# A minibinder at the histidine cluster of a DinB-like protein

A helix-borne histidine, gathered with others into a polar cluster, marks this site on a DinB-like domain-containing protein from Flavobacteriaceae. The binder is a helical miniprotein of 73 residues. All structures and effects on binding described here come from a prediction model, not from laboratory tests.

Target sequence: MTVQDIQPDEYNPYYKTYIDKVGDGDLLELLYKRQEITTKFFKSLDESKYLYRYADGKWTPLEILQHIIDTERIFYYRALRFARMDATPLIGFEHNDYINPSRANNKSMPQIIKEYDVERQHSLVLFQSLEEDVFSFKGTANGSAMTARAIAAIMIGHEKHHIEVIKERYL

Starting binder: QEFDFENMTDEQQEALLKIMLELLMEEMDDQDFDRLASGGAPGNLTPAARQAVNFLQQYQQFWQARSRRRRRR

Predicted starting complex, target first:
């Protein structure tokens, strides 16, 4: 399955910007390949950047990676429920409220990269266990329809977006 | 303001959606946009950004209604 299979009614239109970053190829292959790309990028950051904020109120690169991990955890949970045809409407979340309690700035970069690695493998095992038709089952999150294949695409585009932000504003 | 999606092709709708999303990305902090995409409340918006949010709400409503009609058929 590819990003071209995803219809506009499978995601909140705000996610279109992330979906448009996915590019060509099988979604699960792209999600798998991204693990090494993202890991190498964060490993390559100079230590002087780990706690850097380009302006007041902006996240540090450690906080950004923690945000990517936390978002994937919530999206994993949504994907599982939608794949099981659970029709319960799932609520949204305020990701800004997660950053301070996460205490990401107290983690070492190797520690948080390991957390990312484990979470990505956890996501891949779920997606690889699903038959292709299951990926198009519609659930509801934050008042909007959503599918597991849309979630896979959003995971790819979301971390690409944040890496682009680090390259443009932090380096 | 009301948008007339019934008289647009899917390609025209997508093109307008991209324009509205680009306008929001230019007007908003990268963290605020991510928050808005997750269902958080928008901050203070310029009139142009407010119009883009209104477009996105109507676009979503249109596609949800279109999807329900397809299922009934």
């Amino acid at each position: 399955m590819t990003v071209q299979d995803i219809q506009p009614d499978e995601y909140n239109p705000y996610y279109k910007t992330y979906i448009d970053k996915v590019g060509d190829g099988d979604l699960l292959e792209l999600l798998y390949k991204r693990q090494e790309i993202t890991t190498k990028f964060f490993k390559s950051l100079d230590e002087s950047k780990y706690l850097y904020r380009y302006a007041d109120g902006k996240w540090t690169p450690l906080e950004i990676l923690q945000h990517i991990i936390d978002t994937e955890r919530i999206f994993y949970y949504r994907a599982l429920r939608f794949a099981r045809m659970d029709a319960t409407p799932l609520i949204g979340f305020e990701h800004n409220d997660y950053i301070n309690p996460s205490r990401a700035n107290n983690k070492s970069m190797p520690q948080i990269i390991k957390e990312y690695d484990v979470e990505r493998q956890h996501s891949l095992v779920l997606f690889q266990s699903l038959e292709e038709d299951v990926f198009s089952f519609k659930g509801t999150a934050n008042g909007s329809a959503m599918t597991a294949r849309a979630i896979a695409a959003i995971m790819i585009g979301h971390e690409k977006h944040h890496i682009e932000v680090i390259k443009e504003r932090y380096l | 303001q009301e948008f007339d999606f019934e008289n647009m092709t899917d390609e025209q709708q997508e093109a307008l959606l991209k324009i509205m999303l680009e306008l929001l990305m230019e007007e908003m902090d990268d963290q605020d946009f991510d928050r808005l995409a997750s269902g958080g409340a928008p901050g203070n918006l310029t009139p142009a950004a407010r119009q883009a949010v209104n477009f996105l709400q109507q676009y979503q409503q249109f596609w949800q209604a279109r999807s329900r009609r397809r299922r009934r058929r």

At the start, the binder's helix 1 lies against target K16, helix 2 presents D34 to target H67, H158 and H162, and helix 3 covers target P8, P13 and Y14. Each candidate is a mutant of the running best, initially the starting binder.

## Helix 1 and the histidine cluster

The L24M variant is predicted to associate less readily than the running best. On helix 1, leucine only grazes target Y14, whereas the longer, more flexible methionine rests against it. That closer contact does not explain the decline, and leucine stays.

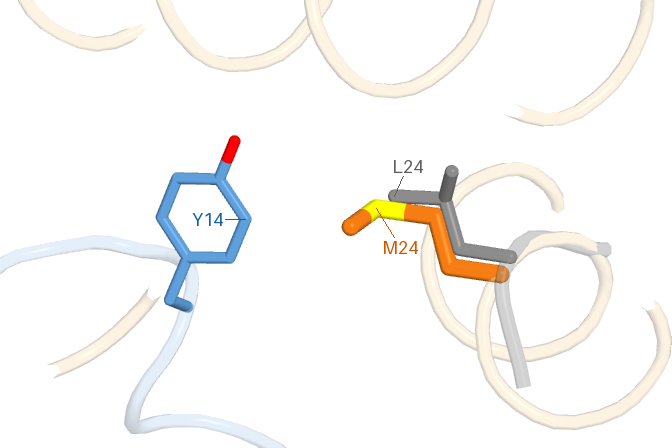
L24M beside target Y14, with the old side chain in gray, the new one in orange and target residues in blue. The close-ups each come from a single predicted structure, whose polar contacts are dashed; the description keeps to bonds found in a majority of the models.

In silico, the D34E variant's affinity improves over the running best. The aspartate on helix 2 hydrogen-bonds to target Y18, H67, H158 and H162 and touches H95. Glutamate gives up the Y18 bond, keeps the rest and also packs against H67 and H158. Its extra methylene probably seats the carboxylate better among the histidines. D34E is carried forward.

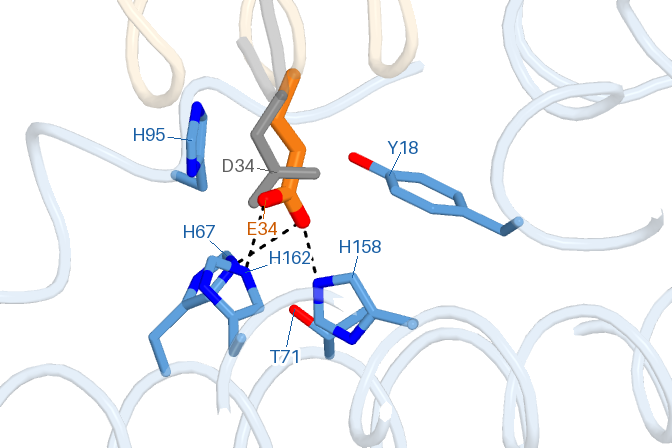
D34E among target Y18, H67, H95, H158 and H162.

From what the model says, L24R with R71T likely diminishes binding greatly. The first puts a charge where leucine now lies against target Y14, and the second removes a helix 3 charge near the similarly charged target K138. The model cannot place this candidate reliably, neither mutation can be blamed alone, and both are dropped.

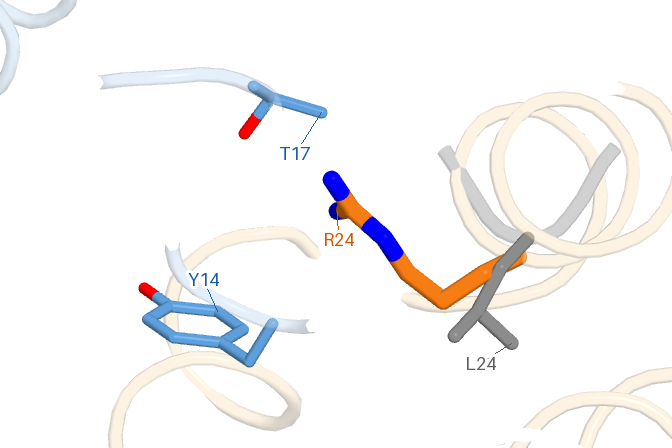
L24R beside target Y14 and T17.

## The borders of the cluster

For the binder carrying L21M and G40K, predicted association is strongly disfavored relative to the running best. Beforehand, L21 on helix 1 rests on target K16 and T17, and G40, in a binder loop, just brushes target E94. No dependable structure emerges to show what the replacements do, and neither is kept.

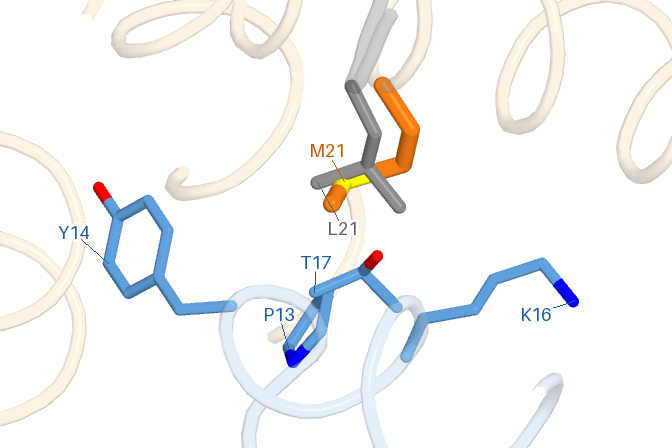
L21M with target P13, Y14, K16 and T17.

The G40L variant is expected to associate far less readily than the running best. Its position on the target is uncertain. Since glycine has so little contact with target E94, the loop may depend on its small size or backbone freedom, which would also fit the candidate containing G40K. Glycine stays.

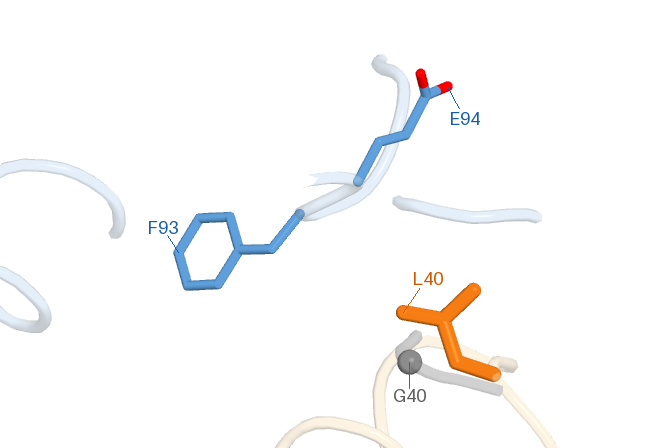
G40L near target F93 and E94.

The D30K variant's computed affinity falls steeply relative to the running best. D30, on helix 2, lies against target H161 and hydrogen-bonds to it. Lysine reverses the charge and cannot accept a hydrogen bond, which may be why no convincing complex is found. Aspartate is retained.

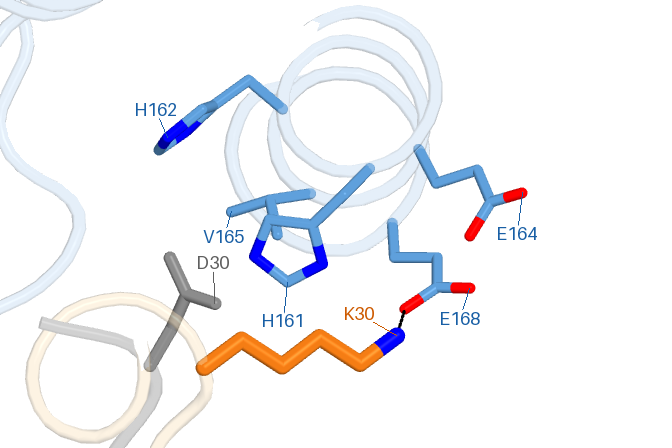
D30K with target H161, H162, E164, V165 and E168.

According to the model, L21I likely has little effect on binding. Isoleucine keeps the contact with target K16 and loses the one with T17, suggesting that this helix 1 position allows some variation in hydrophobic shape. The running best keeps leucine.

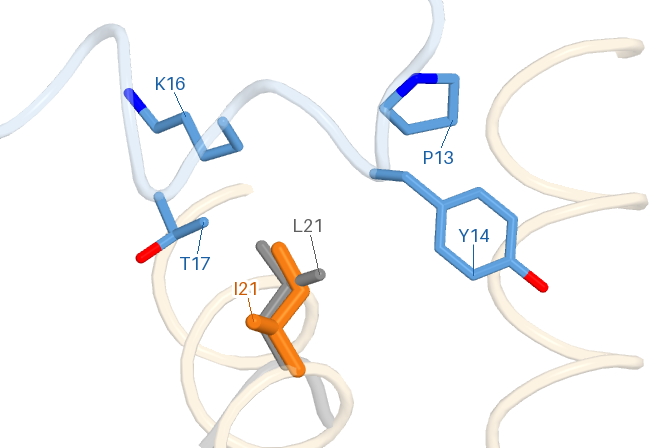
L21I with target P13, Y14, K16 and T17.

For the binder carrying E34A, modelled association is heavily disfavored. Alanine has neither the reach nor the carboxylate with which glutamate engages target H67, H158 and H162, and the binder has no well-defined placement. This supports reading E34 as an anchor, and it remains.

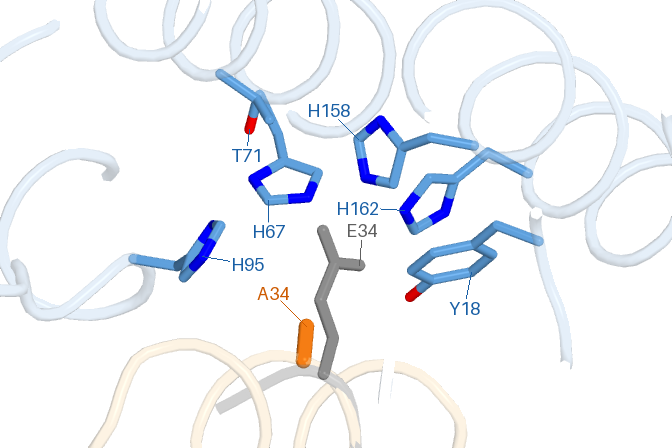
E34A among target Y18, H67, H95, H158 and H162.

## The surface around target Y14

The variant with F33M and A41N is predicted to associate far less readily than the running best. F33, on helix 2, sits against target Y14 and T17, while methionine scarcely reaches Y14. Binder loop position 41 only skims target E94 with either side chain. Lost aromatic packing is a plausible cause, but the mutations' effects cannot be separated. Both are set aside.

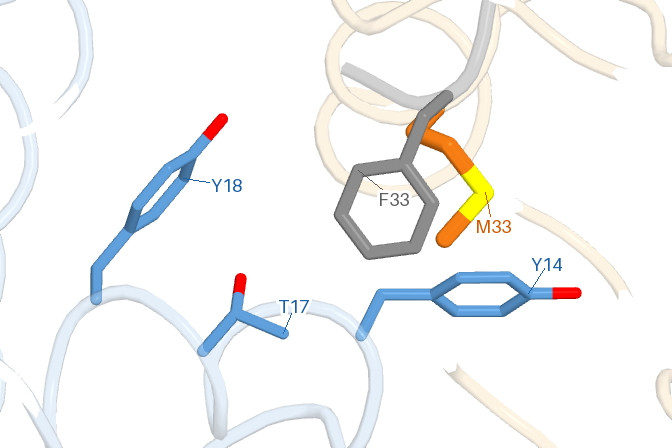
F33M beside target Y14, T17 and Y18.

In silico, combining L24F and D30T lowers affinity sharply. Phenylalanine enlarges the side chain facing target Y14, and threonine removes the carboxylate that bonds to target H161. The resulting complex is too uncertain to show which matters more, and the running best is unchanged.

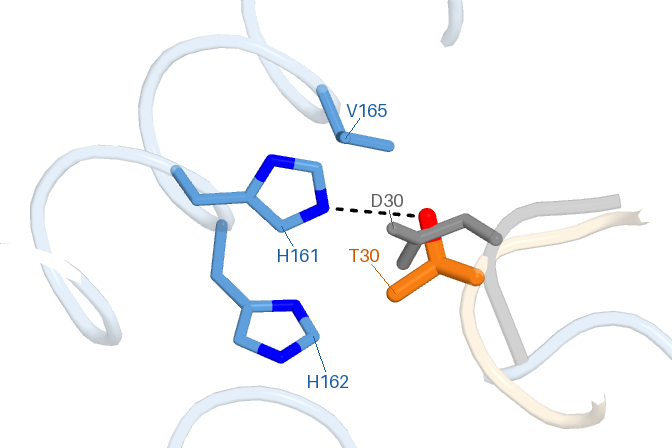
D30T near target H161, H162 and V165.

The model suggests that L56F diminishes binding. On helix 3, both side chains cover target P13 and Y14. Elsewhere, binder L21 loses touch with target T17, and the backbone of binder A37 loses its hydrogen bond to target N12. The larger ring may nudge the binder out of position, and leucine stays.

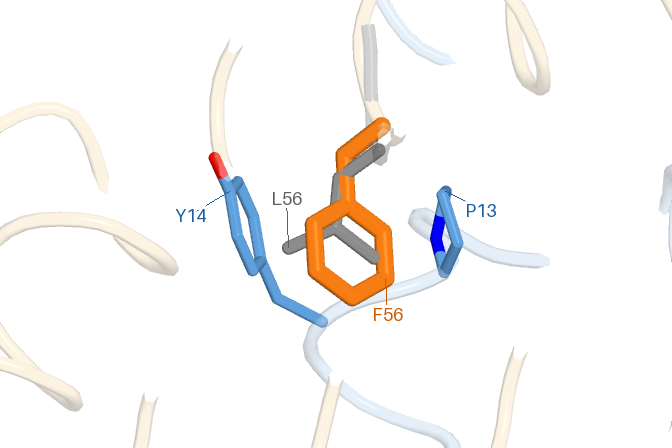
L56F against target P13 and Y14.

For the binder carrying F33I, predicted association is disfavored relative to the running best. Isoleucine makes only glancing contact with target Y14 and none with T17, while binder D29 and Q31 lose their packing against target K58. As with methionine, an aliphatic chain seems unable to replace the broad ring. F33 is kept.

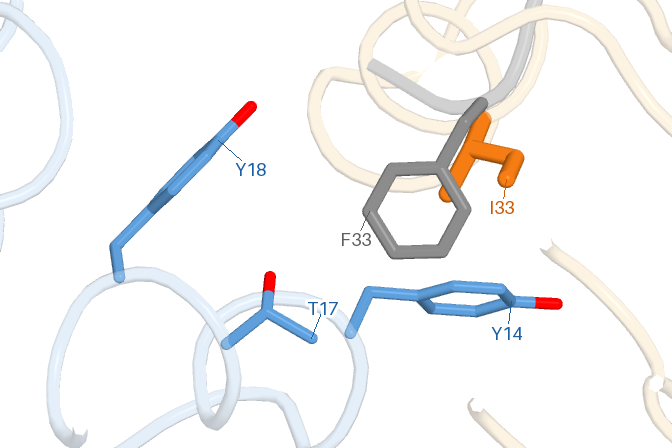
F33I beside target Y14, T17 and Y18.

## The patch around target P13 and S144

The Q60E variant is predicted to associate more readily than the running best. Like glutamine, glutamate on helix 3 touches target P13 and hydrogen-bonds to target S144. Nearby, binder Y59 gains contact with target P8, and binder Q64 bonds to the backbone of target D9. A charged acceptor may suit the serine hydroxyl better and help settle the helix. Q60E is carried forward.

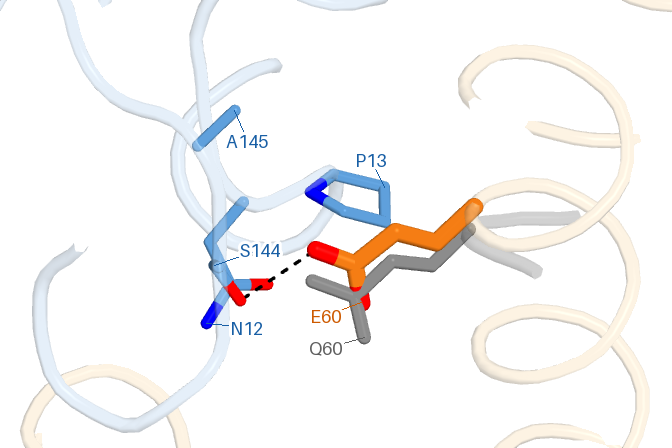
Q60E with target N12, P13, S144 and A145.

With L17H and W63L together, computed affinity improves over the running best. On helix 1, histidine keeps leucine's contact with target K16, and it both touches target P13 and hydrogen-bonds to its backbone, a bond leucine's side chain cannot make. On helix 3, the smaller L63 meets target D9 as well as P8, which tryptophan already touches. Either mutation could account for the gain, and both are adopted.

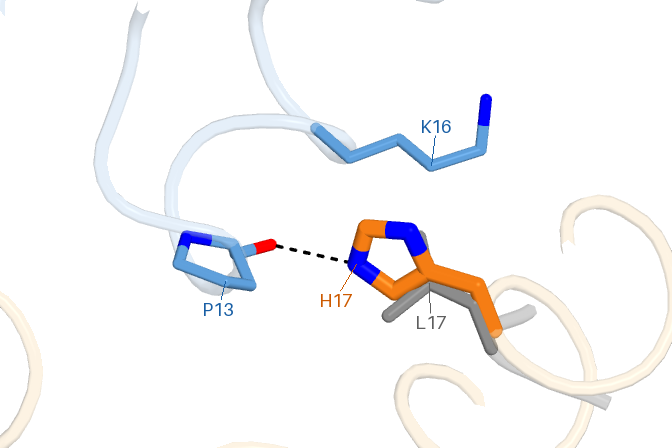
L17H beside target P13 and K16.

From what the model says, L56E with E60Y likely weakens binding. E56 stays against target Y14 but loses P13. Y60 still touches target P13 and S144, but exchanges the S144 hydrogen bond for one to the backbone of target A145. The cost may lie in that exchange or in placing a charge on a nonpolar surface. Neither mutation is kept.

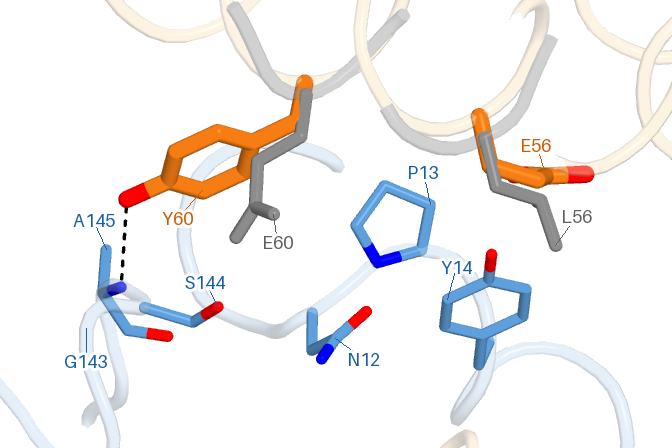
L56E and E60Y with target P13, Y14, S144 and A145.

When D30K is introduced into the present running best, predicted association is strongly disfavored. The aspartate's bond to target H161 is again at stake, and again the binder cannot be placed with confidence. The intervening mutations apparently do not compensate, and D30 stays.

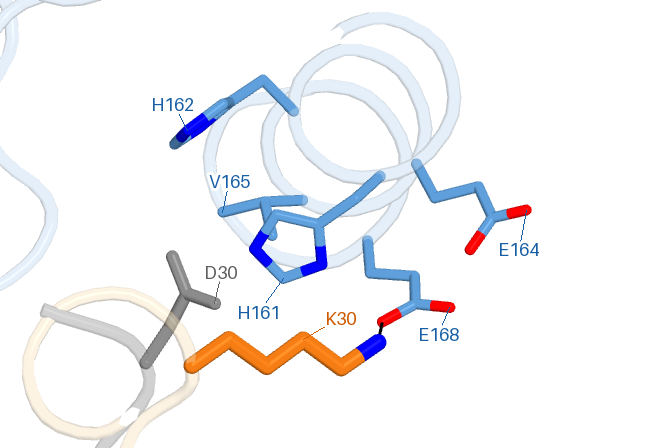
D30K with target H161, H162, E164, V165 and E168.

## The interface as a whole

The overall best design carries L17H, D34E, Q60E and W63L. It is predicted to bind far better than the starting binder, and its interface is modelled with confidence.

Final binder: QEFDFENMTDEQQEALHKIMLELLMEEMDDQDFERLASGGAPGNLTPAARQAVNFLQQYEQFLQARSRRRRRR

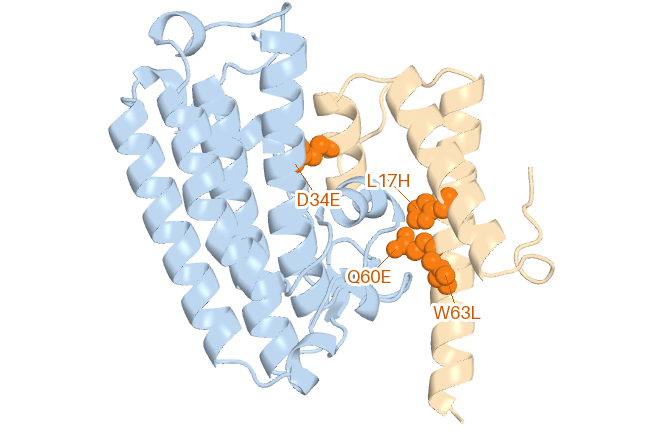
The final complex, with the target in pale blue, the binder in pale orange and side chains that differ from the start as orange spheres.

The predictions favor acidic binder residues facing the target's histidines: glutamate at 34 for H67, H158 and H162, and aspartate at 30 for H161. Around target Y14 they favor closely fitted hydrophobic side chains, with phenylalanine at binder position 33 and leucines at 24 and 56, while position 21 accepts leucine or isoleucine. Glutamate at binder position 60 suits target S144, and binder H17 and L63 are favored as a pair, facing target P13 and P8 respectively.

The same predictions argue against shortening binder E34 to alanine, reversing the charge of D30, replacing the ring of F33 with an aliphatic chain, enlarging L56 to phenylalanine, or putting a bulky side chain in place of G40.